# Shaping a minibinder for a bacterial effector-binding domain

The starting design was an 86-residue minibinder that laid its first strand alongside a strand of the target and rested a helix on the neighbouring surface. Its target was a bacterial protein containing a transcription activator effector-binding domain. All structures and binding effects described here were computed, and none was measured.

Target sequence: MEKQRMVFVQVVEKPARKLILKRGRQATEYFEYCEEVGCEVWGVLSSLKGALYEPLGLWLPAGLRPPGTSEYAQGVEVPGDYAGPIPEGMELIGLPPCRMMVFQSQPYRDEEMGVVITSLQEAIETYRPEIYGDEWADEEAPRYQLIPLPERGYIEARPVRKKKS

Starting binder: LDPDEFATLTAVWAGETVRFHVERAALGGARTPEEVLAGMRLHIQAVEEVIIRKLETTDPREGNEEVWVGDDLLKHVVVRLADVRQ

Here is the predicted structure of the unmutated complex.
């Protein structure tokens, strides 16, 4: 495909659920996070039984961050009635119902990964959610990223809420 | 367009937001939003090529049943199963 990249946008509703996460200290993105807490967190989360979905990299709103903990964390969503184990060094928190705008790049080649990630993030920052009748609601839920997989494209999601009419 | 036969989605291309209406048959008969997401993952390149082709060959302001500017002032493009097979 040529240099112009198409970004696909969809809105999904998420029910109340819980999140098992490993907090960092000062990290604002994945590489800083790995320096703080190690690179094995994703593997631990991937093996968890009862997860609703694959592990997420998350940018937590202030209301979900105790003092001294990082904006960026890794976690996995579990059902609201989750009663299974919590891995050592991790914790379980509640997540409210939320509305998420999901952004997906087209598939890409490995050498394009950096450009695709940057381009998608720029598209999210400039996107106008009013097209869905929404506004950004970054305080209401974490933003998240999925692990980059060339065949499915790079995916991030950002919380929104319906605007009053 | 019949929502039982078409799913309406959004794309951003060349700095513009485009509404596209994809025939559910072109997405494997997708009925639910989750099935539409899965269908888009499988057929994303073909859908993209159709959108670009129609926007490059038709002026949306002159409009037709395949490409037009809607009341929302956005470009709208229809993606049919027949388009994907070409």

The binder's Thr10 and Val12 formed backbone hydrogen bonds with target Val9 and Val7, respectively. Along the binder's helix, Leu37 touched target Gln10; Met40, Ile44 and Glu48 covered target Phe8; and Ile51 and Ile52 met target Met6. Each candidate was built on, and compared with, the best design so far, called the working design. Residues below belong to the binder unless marked as the target's.

1. With methionine in place of Thr10 and alanine in place of Val12, the candidate underperformed in silico. Besides pairing the strands, the original residues had contacted target Tyr132 and Tyr127. No reliable bound structure emerged, so disruption of this edge is only an inference.

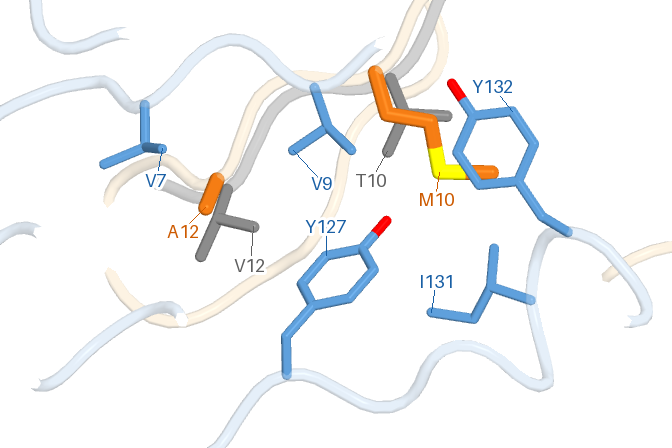
Methionine at 10 and alanine at 12 near target Val7, Val9, Tyr127 and Tyr132, with old side chains gray, new ones orange and target residues blue. These views use one predicted model apiece and draw its polar contacts as dashes; the text follows the consensus of the predictions, so the two can differ.

2. Alanine in place of Val12, now with tyrosine in place of Leu74, was predicted to weaken binding. Again the binder could not be placed with confidence. Leu74 had made no lasting target contact, so suspicion falls on the shared loss of valine, a good strand former, though that edit was never tested alone.

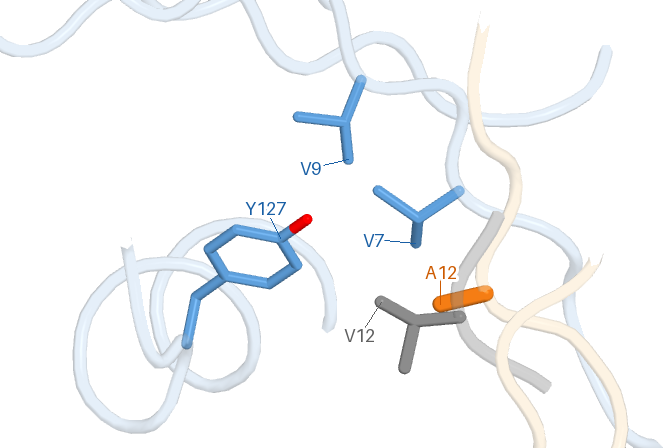
Alanine in place of Val12, beside target Val7, Val9 and Tyr127.

3. Alanine in place of Glu48 was predicted to strengthen binding greatly. Alanine touched the same target residues, Met6, Phe8 and Gln106, while Trp13 gained contact with target Arg5 and Gln45 with target Pro107. Removing a charge from a largely greasy patch probably made it easier to bury. This became the working design.

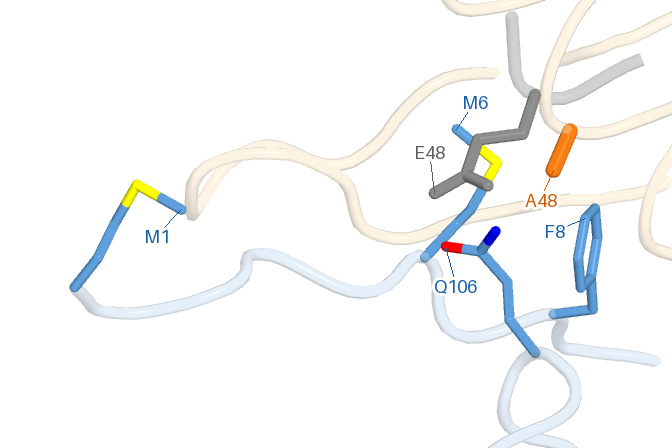
Alanine in place of Glu48, with target Met6, Phe8 and Gln106.

4. Glutamine in place of Arg41 left predicted binding about the same. The arginine had hydrogen-bonded to target Tyr53, whereas glutamine only grazed target Gln104, Arg152 and Ile155. That bond seemed dispensable, but the edit was not kept.

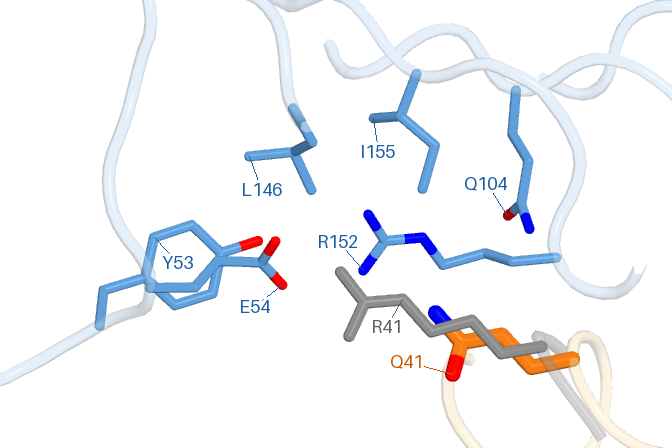
Glutamine in place of Arg41, among target Tyr53, Gln104, Arg152 and Ile155.

5. A candidate with glycine in place of Thr17, tyrosine in place of Ile44 and methionine in place of Ile52 underperformed in silico. Tyrosine reached the backbone of target Met6, and methionine preserved contact with that residue. However, glycine gave up target Ile131, and hydrogen bonds to target Tyr132 and Tyr53 disappeared. A loosened strand or a crowded helix could have been responsible.

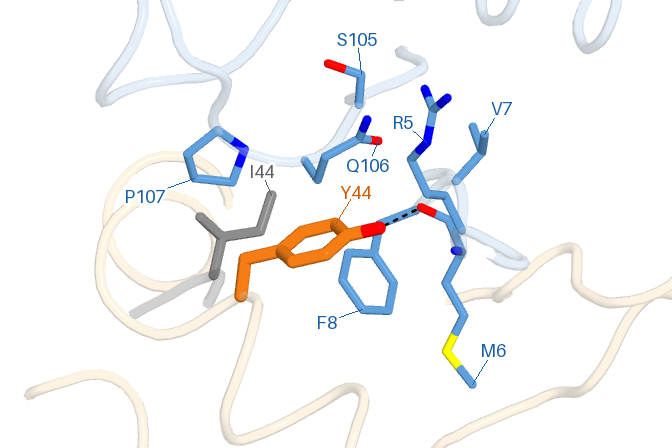
Tyrosine in place of Ile44, near target Met6, Phe8 and Pro107.

6. Tryptophan in place of Thr17, histidine in place of Leu37 and tyrosine in place of Arg41 were together predicted to weaken binding. The rings found partners in target Tyr127, Gln10 and Arg152, respectively. Yet Thr10 lost its hydrogen bond to target Tyr132 and Val12 left target Tyr127, suggesting that the added bulk disturbed the first strand.

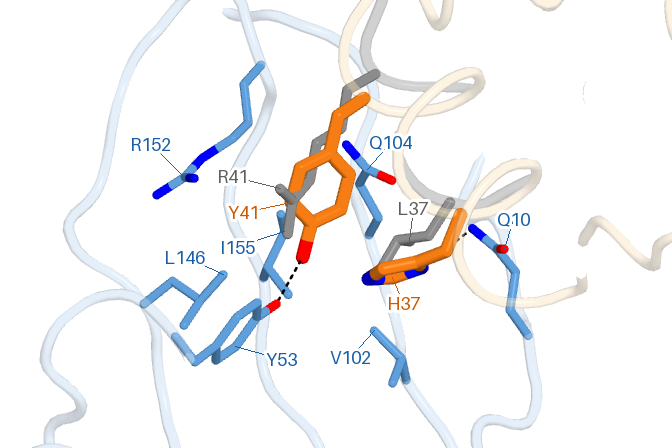
Tyrosine at 41 and histidine at 37, with target Gln10, Tyr53 and Arg152.

7. Asparagine in place of Val36 made no appreciable difference in silico. Both side chains merely brushed target Gln10, as might be expected at the rim of an interface. Valine stayed.

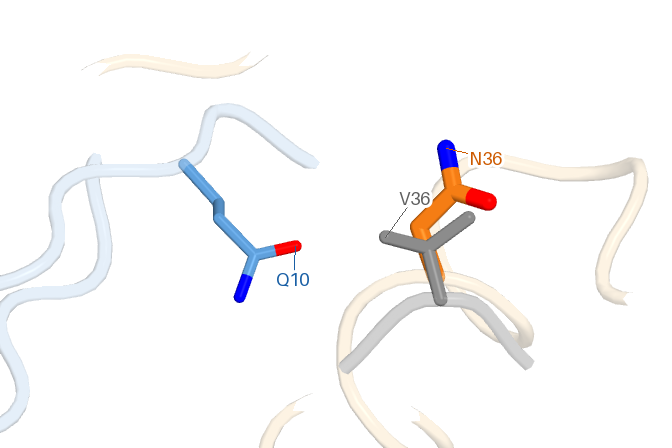
Asparagine in place of Val36, beside target Gln10.

8. With aspartate in place of Leu37 and glutamine in place of Arg41, the candidate far outperformed the working design in silico. Aspartate hydrogen-bonded to target Gln10, where leucine had simply rested, and position 41 switched its bond from target Tyr53 to target Gln104. Since glutamine alone had been neutral, aspartate probably drove the gain, by itself or in partnership. Both edits were carried forward.

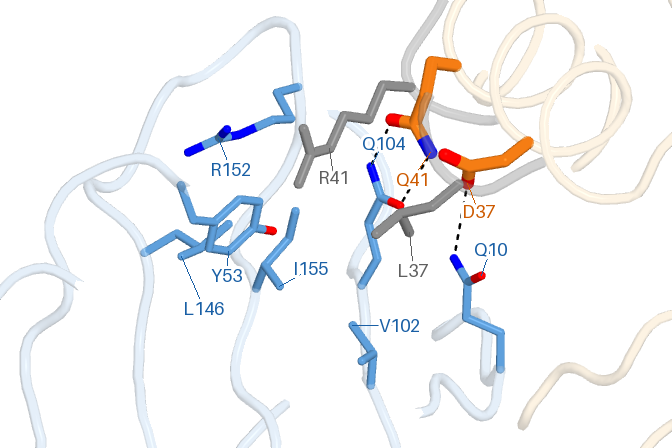
Glutamine at 41 and aspartate at 37, with target Gln10, Tyr53 and Gln104.

9. Predicted binding weakened with leucine in place of both Phe20 and Gln41. Leu20 still met target Phe8, but Leu41 traded the hydrogen bond to target Gln104 for contact with target Ile155. Asp37 also lost its bond to target Gln10. A greasy side chain may fit this mostly polar area poorly.

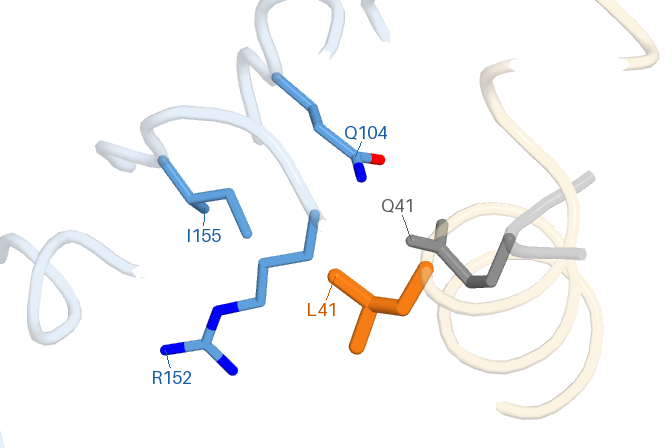
Leucine in place of Gln41, near target Gln104, Arg152 and Ile155.

10. Alanine in place of Thr17 and valine in place of Phe20 roughly matched the working design in silico and were not kept. The shorter side chains drew back from target Ile131 and Phe8. New contacts elsewhere, including a hydrogen bond from Glu34 to the backbone of target Glu13, may have compensated.

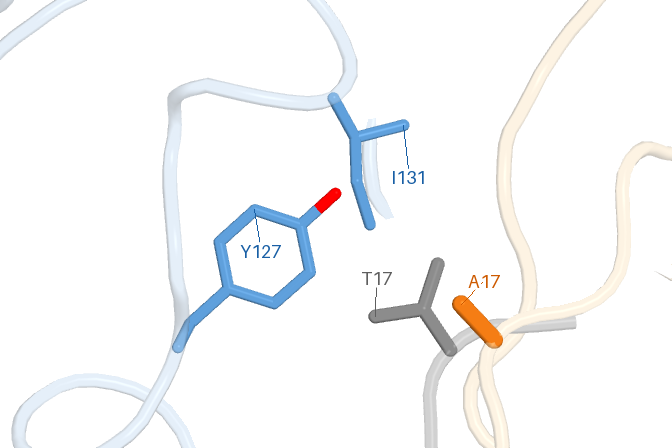
Alanine in place of Thr17, with target Tyr127 and Ile131.

11. Histidine in place of Trp13 and glutamate in place of Gln45 had little effect on predicted binding. Histidine held on to target Met6 but not target Gln4 or Arg5. Glutamate stayed against target Pro107 without the hydrogen bond to target Gln106. Those lost contacts appeared inessential, and the working design stood.

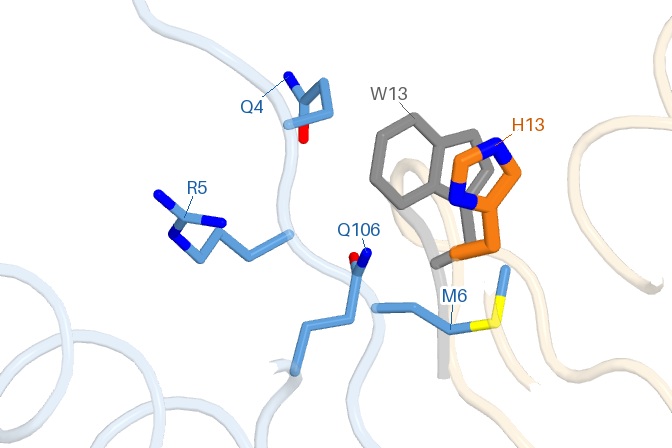
Histidine in place of Trp13, beside target Gln4, Arg5 and Met6.

12. Tyrosine in place of Trp13, valine in place of Thr17 and aspartate in place of Glu49 came out level in silico. Tyrosine covered the same target stretch as tryptophan, valine touched target Tyr127 as well as target Ile131, and position 49 remained out of steady contact. None was adopted.

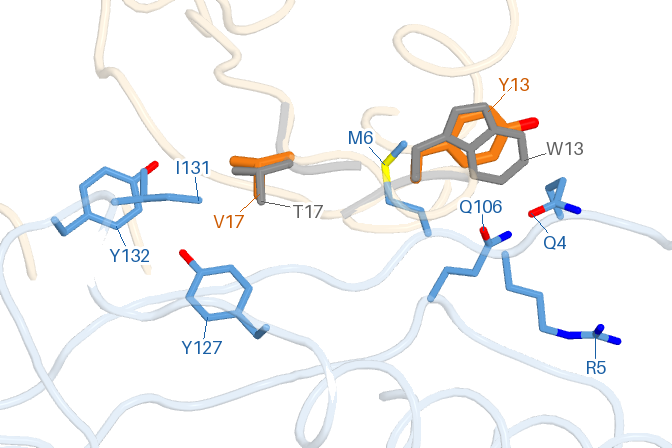
Tyrosine at 13 and valine at 17, with target Gln4, Met6, Tyr127 and Ile131.

13. Isoleucine in place of Met40, asparagine in place of Gln41 and tyrosine in place of Ile51 were predicted to weaken binding sharply. Asparagine retained the bond to target Gln104, but Ile40 failed to reach target Phe8. Tyr51 still touched target Met6, while Ile52 no longer did. Poorer coverage of this hydrophobic pair is a plausible cause.

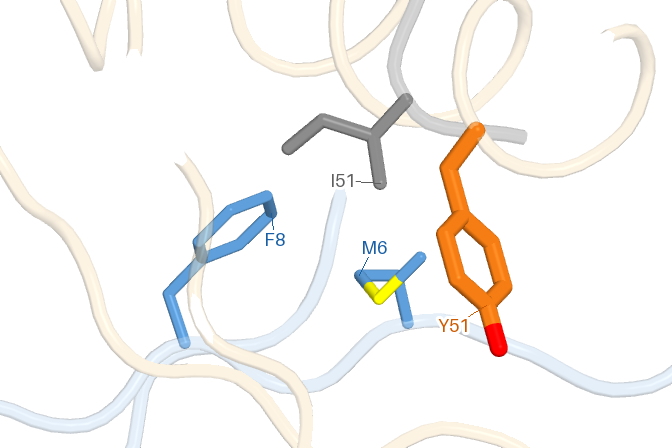
Tyrosine in place of Ile51, near target Met6 and Phe8.

14. The candidate carrying alanine in place of Trp13 and arginine in place of Ile44 underperformed in silico. Arginine kept isoleucine's contacts and added hydrogen bonds to the backbone of target Glu151 and Arg152. Alanine, though, scarcely reached target Gln4, Arg5 and Met6. Losing the ring or burying a charge may have outweighed the new bonds.

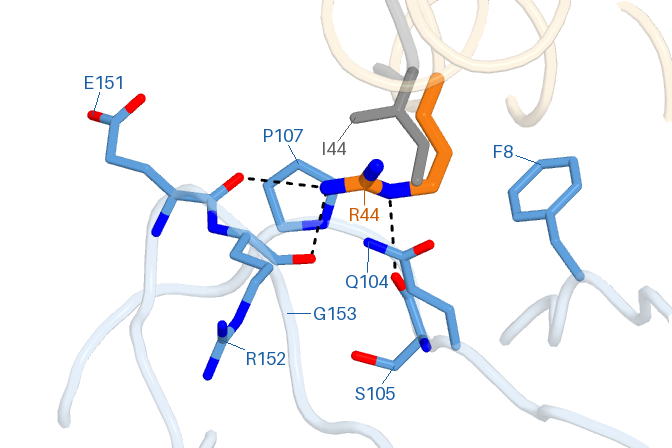
Arginine in place of Ile44, among target Phe8, Pro107, Glu151 and Arg152.

15. On its own, tyrosine in place of Trp13 left computed binding essentially unchanged. Either ring lay against target Gln4, Arg5 and Met6, so the smaller aromatic seemed sufficient. The working design retained tryptophan.

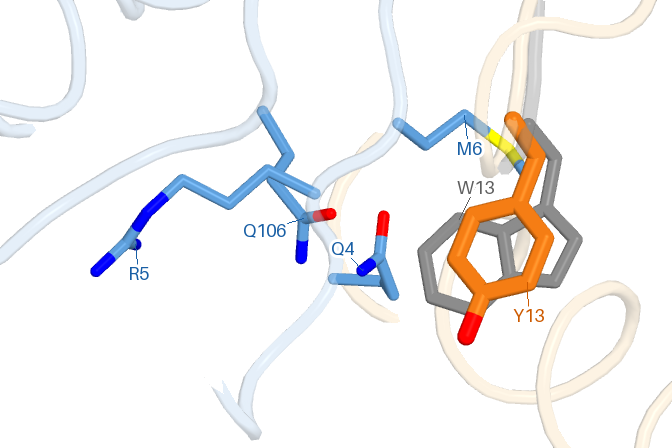
Tyrosine in place of Trp13, with target Gln4, Arg5 and Met6.

16. Methionine in place of Gln41 and alanine in place of Val47 underperformed by a wide margin in silico. Methionine leaned on target Arg152 instead of bonding to target Gln104, alanine lost a light touch on target Phe8, and Asp37's bond to target Gln10 vanished. The damage could have come from either the polar or the hydrophobic patch.

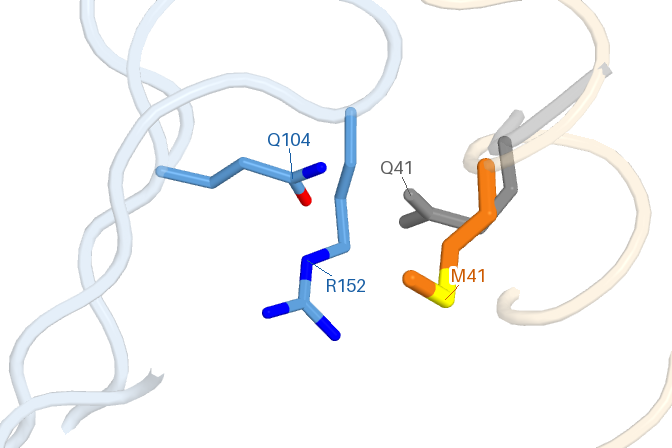
Methionine in place of Gln41, beside target Gln104 and Arg152.

17. Tyrosine in place of Trp13, glycine in place of Ala14 and alanine in place of Ile44 were predicted to strengthen binding. Gly14, in a loop, formed a backbone hydrogen bond to target Gln4, which alanine had only skimmed. Ala44 kept contact with target Pro107 while releasing target Phe8 and Gln104. As tyrosine alone had been neutral, a more flexible loop or a less crowded helix may explain the gain. All three edits entered the working design.

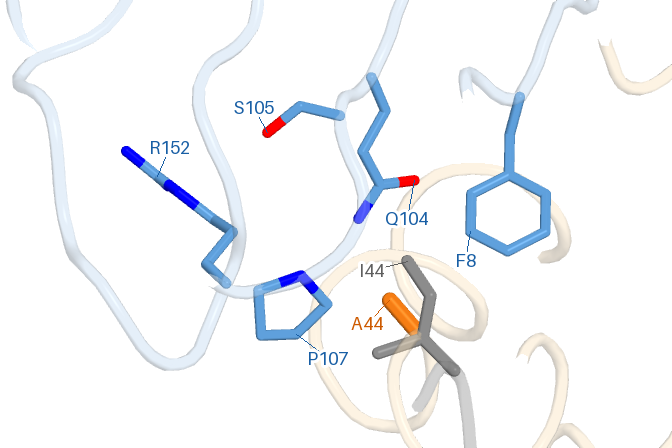
Alanine in place of Ile44, with target Phe8, Gln104 and Pro107.

18. Asparagine in place of Gly14 and tyrosine in place of Ala44 were predicted to weaken binding severely. Tyrosine made extensive hydrogen bonds to the target backbone around Met6 and Gln104 to Gln106. Meanwhile, position 14 lost its backbone bond to target Gln4, and Leu9 and Asp37 lost interactions with target Gln10. The large ring may have won its contacts at the expense of the wider fit, though the loop edit could also be responsible.

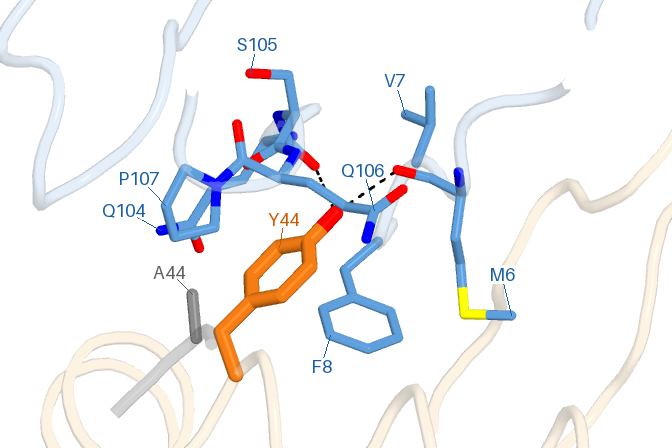
Tyrosine in place of Ala44, among target Met6, Phe8 and Gln104 to Pro107.

The best design overall was candidate 17, which far outperformed the start in silico and had a confidently modelled interface. It carried Tyr13, Gly14, Asp37, Gln41, Ala44 and Ala48.

Final binder: LDPDEFATLTAVYGGETVRFHVERAALGGARTPEEVDAGMQLHAQAVAEVIIRKLETTDPREGNEEVWVGDDLLKHVVVRLADVRQ

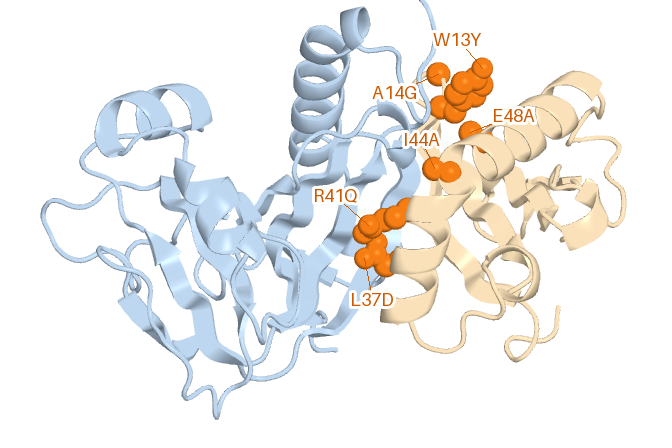
The final complex, with the target pale blue, the binder pale orange and side chains that differ from the start as orange spheres.

The predictions favor a binder that pairs a strand with target Val7 and Val9, keeping Thr10 and Val12 against target Tyr132 and Tyr127. An aromatic residue at 13 suits target Met6, with glycine following it in the best design. Over target Met6 and Phe8, they favor a hydrophobic helix face of Met40, Val47, Ala48, Ile51 and Ile52. The clearest single lesson is the preference for small, uncharged alanine over glutamate at 48.

Earlier in the helix, the predictions favor polar side chains: aspartate at 37 for target Gln10, and glutamine at 41, which bonded to target Tyr53 and Arg152 in the final model. Alanine fits at 44. The choices to avoid, all judged from combined edits, are tyrosine or arginine at 44, greasy residues at 41, alanine at 12 and disruption of the hydrophobic helix face. Extra hydrogen bonds did not by themselves ensure stronger predicted binding.